Redesigning a minibinder against GreA

The target was the bacterial transcription elongation factor GreA.

Target sequence: METNYMTRKTWNYLDEKLQKVKEMIRPGGAMSKEIGQAASYGDLSENAEWEMAIAKKEMLNLEADNLQRRLANAVIIDDLNISTKKVMLGTKVTVYDLDKDEEVVYQILGGEDAEFYENVVSVKSPIAQGLLGKEVGDEVKVKVPAGVKNYEIIKIERFS

Starting binder sequence: LERSKRHLANLYLWLDKLKQLHAAAPASDTERKASIRYDMGITRGFIIKTKAKIAREEAEENQ

Computed backbone of the complex, before any changes:
């Protein structure tokens, strides 16, 4: 079973979304009301309305299944023992780009967290993998699809 | 009369689609199966009502 890392904030948002979807699709919920309304009317417009309501309910079922799988496999980053001595999952890393002579910030989090935090790179990404385990002052070469990036680790903090 | 007959035909088609969705749902997903059964019950109610409406409309045409 593949681990799905995310922050508590991201988990709470996805769970709230799941609960709202479940309420719509429960027996007698909003989708049953839409289906019943379409079934009650006997003209041609109600055929299309019924098909649309069924399609919408099926889409919501798929969304709930997807959300449930993502939440069931979750490991909460906030609960980990996060150290700032080395780059690890849950750290915010400032690097100096030795090729461009500029500073870049990366937050090493889960892929789900990109919607809620700035500068997120997934812990599984090539950039994060190249940075993991490194300390302030280390020079790092990171292989990405576009080539090689040269960084120096400037600062390591807890994600925010 | 013709409108009511079309409505009844649609209701049977819709009930059959719901039966297919019920059969396709995983046996362990009792909530999804219950939700589909609820919708089937509503559809069956309309079938009963529409059949009664057709019977009344047919009686009127025979007078």
């Amino acid at each position: 079973m593949e681990t799905n890392y995310m922050t508590r904030k991201t988990w709470n948002y996805l769970d709230e979304k799941l609960q709202k979807v479940k309420e719509m699709i429960r027996p007698g919920g909003a989708m049953s009301k839409e289906i019943g309304q379409a079934a009650s009317y006997g003209d041609l417009s109600e055929n299309a309305e019924w098909e649309m309501a069924i399609a919408k309910k099926e889409m919501l079922n798929l969304e709930a299944d997807n959300l449930q799988r993502r939440l069931a496999n979750a490991v909460i980053i906030d609960d980990l023992n996060i150290s700032t001595k080395k780059v690890m999952l849950g750290t915010k890393v400032t690097v100096y780009d030795l090729d461009k002579d500029e500073e870049v910030v990366y937050q090493i989090l889960g892929g789900e967290d990109a919607e809620f935090y700035e500068n997120v790179v997934s812990v599984k990404s090539p950039i994060a993998q190249g940075l993991l385990g490194k300390e302030v002052g280390d020079e790092v070469k990171v292989k990405v699809p576009a080539g090689v990036k040269n960084y120096e680790i400037i600062k390591i903090e807890r994600f925010s | 009369l013709e409108r009511s007959k079309r409505h009844l035909a649609n209701l049977y088609l819709w009930l059959d689609k719901l039966k297919q969705l019920h059969a396709a749902a995983p046996a362990s997903d009792t909530e999804r199966k219950a939700s589909i059964r609820y919708d089937m019950g509503i559809t069956r109610g309309f079938i009963i009502k529409t059949k009664a409406k057709i019977a009344r409309e047919e009686a009127e045409e025979n007078q």

All structures here were modelled, so every effect on binding is a prediction, not a measurement.

Round 1 tried L11D+Y38E, a variant expected to bind far less tightly than the starting design. The binder's Tyr38 had rested against the target's Pro27, Gly28 and Ser32, while Leu11 only grazed target Ala39. The variant had no reliable placement, perhaps because acidic side chains are poor substitutes on these uncharged surfaces. The start remained the working design.

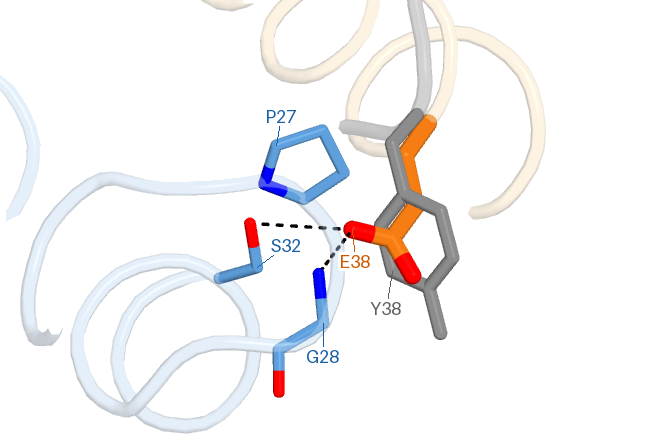
Y38E is shown beside target Pro27, Gly28 and Ser32, with the old side chain gray, the new one orange and the target's residues blue. The close-ups each come from a single predicted structure, whose polar contacts are dashed; a bond that most other predictions lack is treated as absent in the text.

With K17R+R44K applied in round 2, predicted binding was enhanced, and both replacements were kept. Like the lysine before it, binder Arg17 in the first helix lay against target Trp50 and formed a salt bridge with Glu51. Arginine's flat, charged end may suit an aromatic ring beside an acid. Binder position 44 made no lasting contact either way, but neither replacement was tested alone.

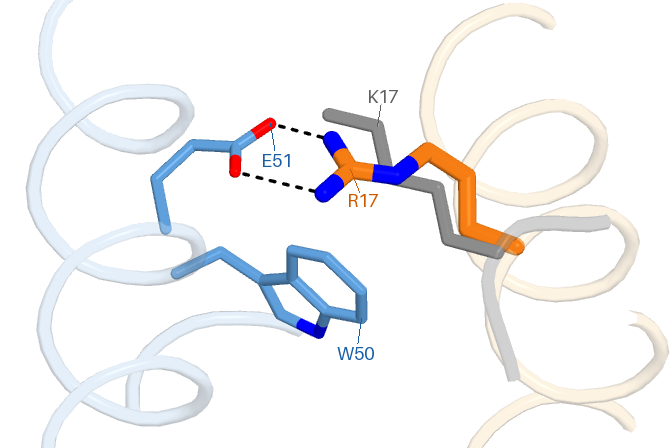
K17R is shown with target Trp50 and Glu51.

In round 3, R3Q+D39E+F46L seemed to leave predicted affinity far lower. Binder Arg3 had paired with target Asp43, binder Asp39 with target Ser32 and Lys57, and binder Phe46 had covered target Gly36, Ala39 and Ser40. No dependable complex emerged. Losing a charge pair or lengthening a well-fitted acid could have been responsible.

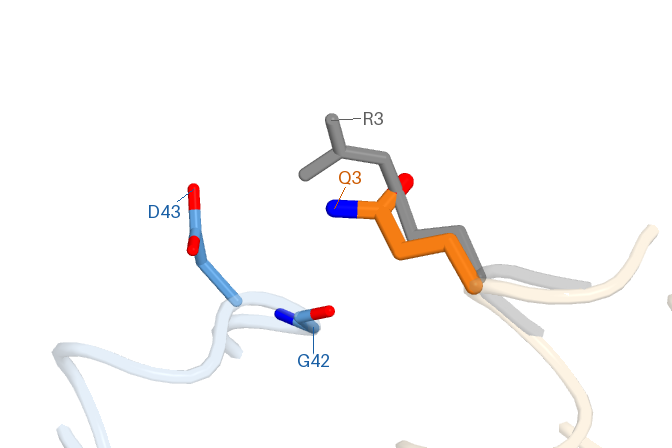
R3Q is overlaid on the earlier pose, near target Gly42 and Asp43.

Round 4 assessed R3K+R32E+D39N, and the binder was predicted to fall far short of the working design, with no clear binding position. Lys3 retained a positive charge, but the other replacements disturbed the second helix's salt bridges, from Arg32 to target Asp65 and from Asp39 to target Lys57. Glutamate would probably repel Asp65, and asparagine offers Lys57 no countercharge.

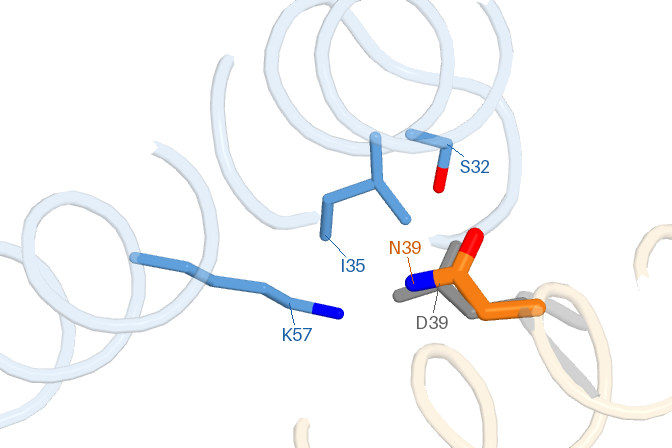
D39N is overlaid on the earlier pose, near target Ser32, Ile35 and Lys57.

In round 5, L11N+S35K+Y38D was predicted to render the binder far less potent at binding. Binder Ser35 had hydrogen-bonded to the target's Ile25 backbone and Lys57, and shared target Pro27 with Tyr38. The variant could not be placed convincingly. Lysine may have been too long and too positive beside Lys57, while the other replacements removed nonpolar surface.

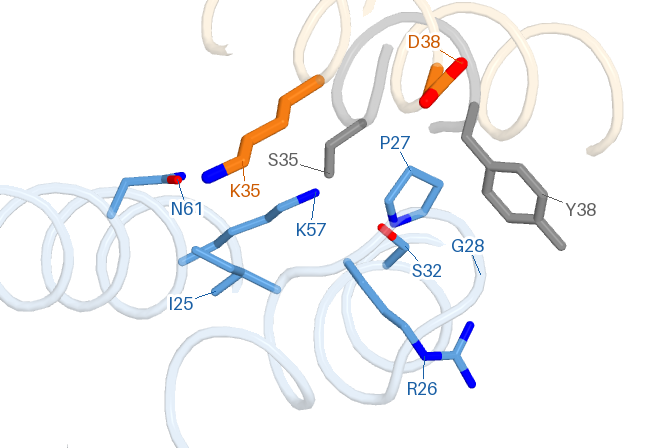
S35K+Y38D is shown with target Ile25, Pro27, Ser32 and Lys57.

For R6K+W14F+A34E in round 6, the computed call was better, and this became the working design. Binder Phe14 met the same target residues as the tryptophan had: Ala39, Glu46, Asn47 and Trp50. Lys6 preserved the contact with target Leu44, Glu34 leaned on target Pro27 where alanine had hardly reached, and binder Leu21 now met target Ile54. A smaller ring may have let the first helix settle more snugly, though the gain belongs to the whole set.

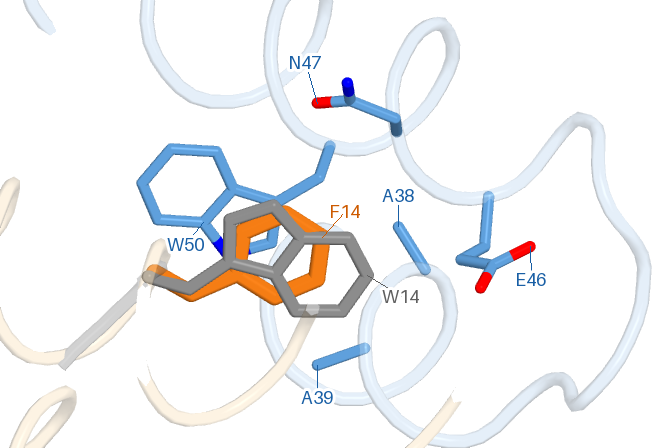
W14F is shown among target Ala39, Glu46, Asn47 and Trp50.

The H7K+F14K+E34A variant of round 7 was expected to bind far less tightly than the working design. Binder His7 had hydrogen-bonded to the target backbone at Ala39 and Tyr41, Phe14 had sat against target Trp50, and Glu34 against target Pro27. Modelling gave no trustworthy arrangement. Flexible lysines probably could not reproduce the fit of the rings.

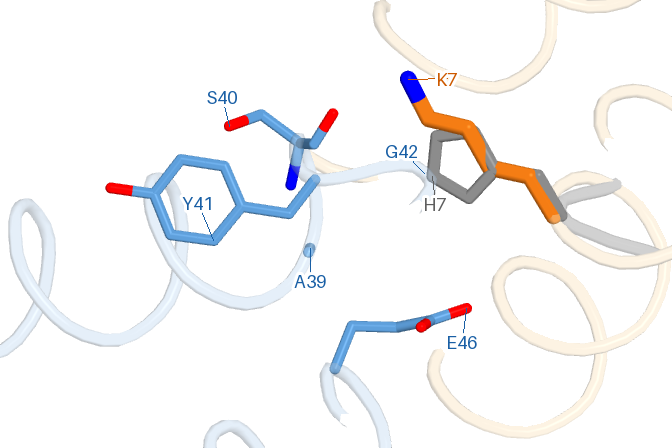
H7K is overlaid on the earlier pose, near target Ala39, Tyr41 and Gly42.

With F14Y+R17H applied in round 8, predicted binding was greatly reduced. The binder shifted: Tyr14 kept target Trp50 but left Ala39, Glu46 and Asn47 for Ile54, and His17 hydrogen-bonded to target Glu58 in place of arginine's contacts with Trp50 and Glu51. Binder His7, Asn10 and Leu11 also lost contacts. The added hydroxyl, the lost charge or both may have displaced the first helix.

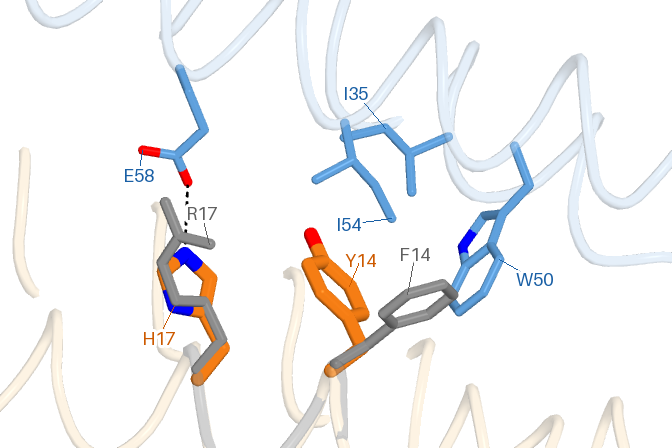
F14Y+R17H is shown near target Trp50, Ile54 and Glu58, with the old binder overlaid on the new pose.

In round 9, L11F+F14V+L18F appeared to leave computed affinity far lower. The binder's Leu11 had touched target Ala39, Leu18 had touched target Trp50, and Phe14 had spanned both. All stayed hydrophobic, yet no credible complex formed, which suggests that this patch needs bulk in particular places.

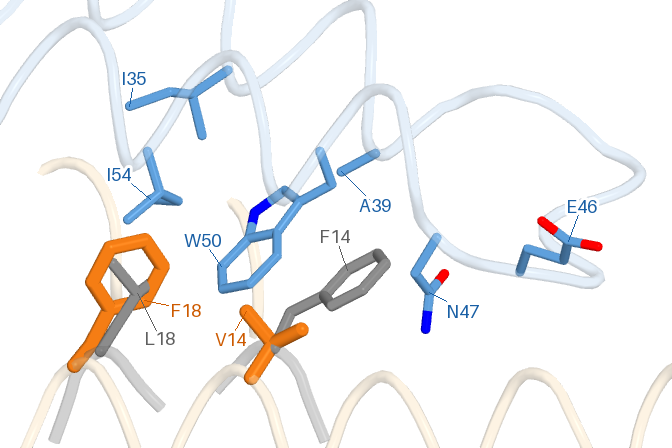
F14V+L18F is shown with target Ala39, Trp50 and Ile54.

Round 10 assessed R3K+D29K+F46L, and the binder was predicted to outperform the working design, which it replaced. In the binder's loop, Asp29 had sat close to the like charge of target Asp65, whereas Lys29 formed a salt bridge with it. Leu46 kept target Ala39 and Ser40 while giving up Gly36, position 3 still only brushed target Gly42, and binder His7 gained target Glu46. Turning repulsion into attraction is a plausible explanation, although it was never isolated.

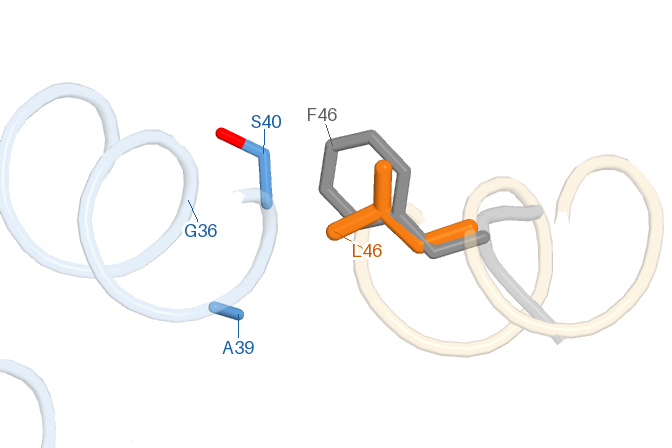
F46L is shown with target Gly36, Ala39 and Ser40.

In round 11, K29A+E31A+Y38E was predicted to make the binder far weaker. The alanines gave up Lys29's bridge to target Asp65 and Glu31's contact with target Pro27. Binder Glu38 still touched Pro27, hydrogen-bonded to the target's Gly28 backbone and Ser32, and paired with Lys57, but binder His7 lost its hold on target Tyr41 and Glu46. The new polar bonds apparently did not repay the losses.

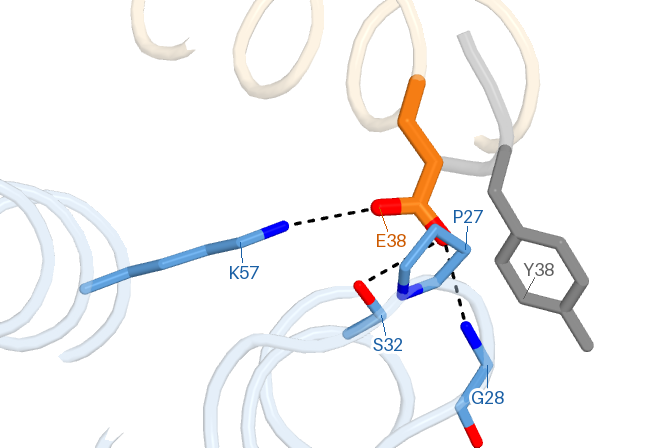
Y38E is shown with target Pro27, Gly28, Ser32 and Lys57.

For H7K+Y38D+T43I in round 12, the computed call was far worse. Binder Lys7 engaged only target Ser40, without histidine's backbone bonds to Ala39 and Tyr41. Asp38 kept only target Pro27 of the tyrosine's partners, and Ile43 merely skimmed target Ala39 and Trp50, where threonine had made no regular contact. Binder Asn10, Leu21 and Glu34 lost contacts too, suggesting that both helices had loosened.

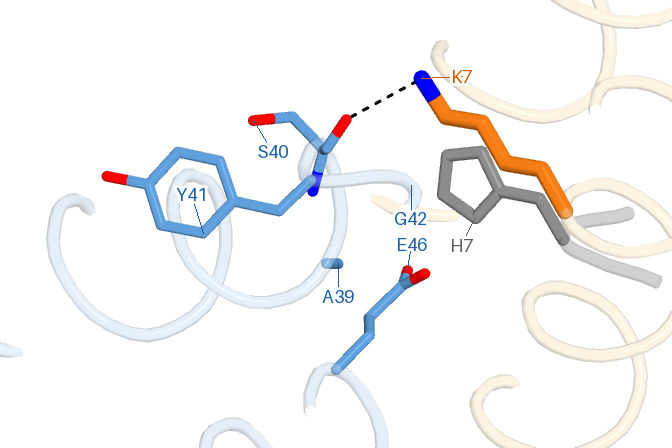
H7K is shown with target Ala39, Ser40 and Tyr41.

Round 13 tried H7K+F14K+E34A on the updated working design, and the variant was expected to bind far less tightly. As in round 7, it found no reliable position. The intervening replacements apparently could not compensate for removing His7 from the target's Tyr41 loop, Phe14 from target Trp50 and Glu34 from target Pro27.

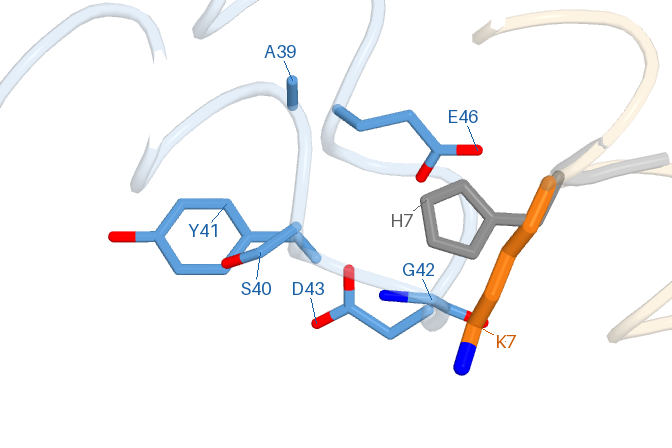
H7K is overlaid on the earlier pose, near target Tyr41, Asp43 and Glu46.

With K6L+F14I+R32L applied in round 14, predicted binding was reduced. Binder Leu6 let go of target Leu44, and Ile14 held target Ala39 and Trp50 but not Glu46 or Asn47. Leu32 lost the bridge to target Asp65 and scarcely reached Asn61, while binder Asn10 and Ser35 lost hydrogen bonds. Isoleucine seems to have filled only part of the ring's role.

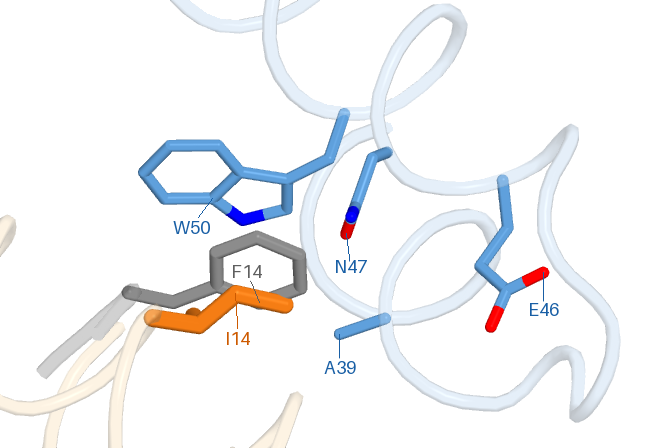
F14I is shown among target Ala39, Glu46, Asn47 and Trp50.

In round 15, F14Y+I42R seemed to leave predicted affinity far lower. Binder Phe14 had fitted between target Ala39 and Trp50, and Ile42 had lightly touched target Gly36. With no convincing complex, contacts could not explain the drop. Tyrosine's hydroxyl was again a suspect, but so was the long, charged arginine.

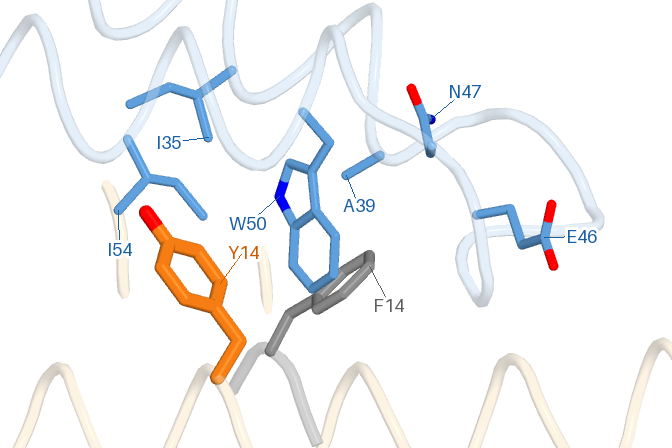
F14Y is shown with target Ala39, Asn47 and Trp50.

Round 16 assessed F14W+R17E+D39T, and the binder was predicted to underperform the working design by a wide margin, with its placement uncertain. Tryptophan had been accommodated at position 14 earlier. The likelier causes were therefore an acid at binder position 17 facing target Glu51 and the loss of binder Asp39's bridge to target Lys57.

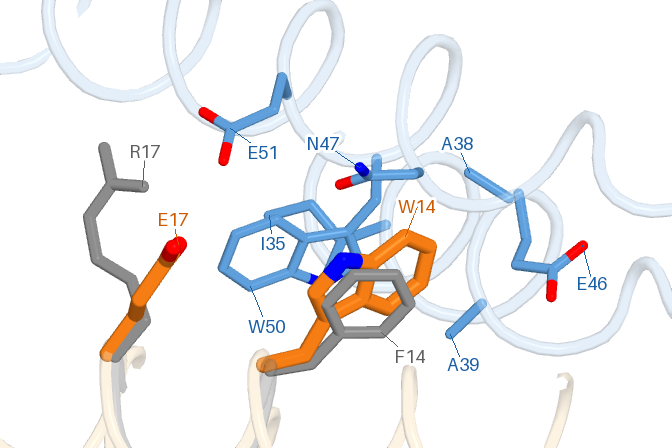
F14W+R17E is overlaid on the earlier pose, near target Ala39, Trp50 and Glu51.

The best design overall came from round 10 and carried R3K+R6K+W14F+K17R+D29K+A34E+R44K+F46L. It was predicted to bind far better than the start, with a confidently modelled interface.

Final binder sequence: LEKSKKHLANLYLFLDRLKQLHAAAPASKTERKESIRYDMGITKGLIIKTKAKIAREEAEENQ

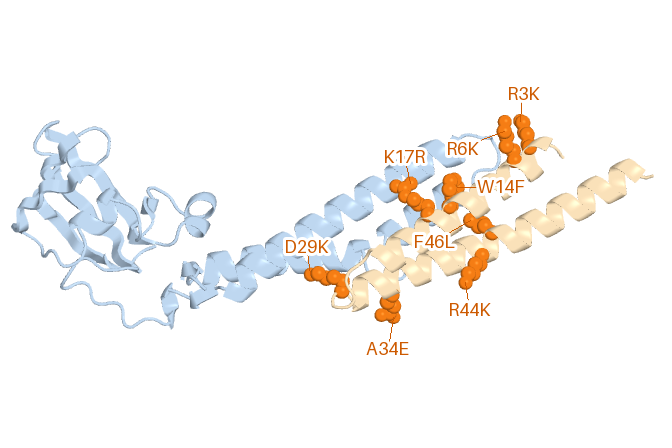
The final complex is shown with the target pale blue, the binder pale orange and the side chains that differ from the start as orange spheres.

On the binder's first helix, the predictions favor histidine at 7 to bond with the target backbone at Ala39 and Tyr41, and phenylalanine at 14 between target Ala39 and Trp50. Arginine at 17 suits target Trp50 and Glu51. Binder Asn10 adds a hydrogen bond to target Glu46, and leucines at 11, 18 and 21 cover target Ala39, Trp50 and Ile54.

In the binder's loop and second helix, they favor positive side chains at 29 and 32 facing target Asp65, a small serine at 35 and aspartate at 39 beside target Lys57, tyrosine at 38 over target Pro27, and a hydrophobic residue at 46 against target Ala39 and Ser40. They disfavor lysine at 7, acids at 17, 32 or 38, changes to Asp39, and tyrosine, lysine or branched aliphatic residues at 14. Because every replacement was made alongside others, each of these preferences remains an inference.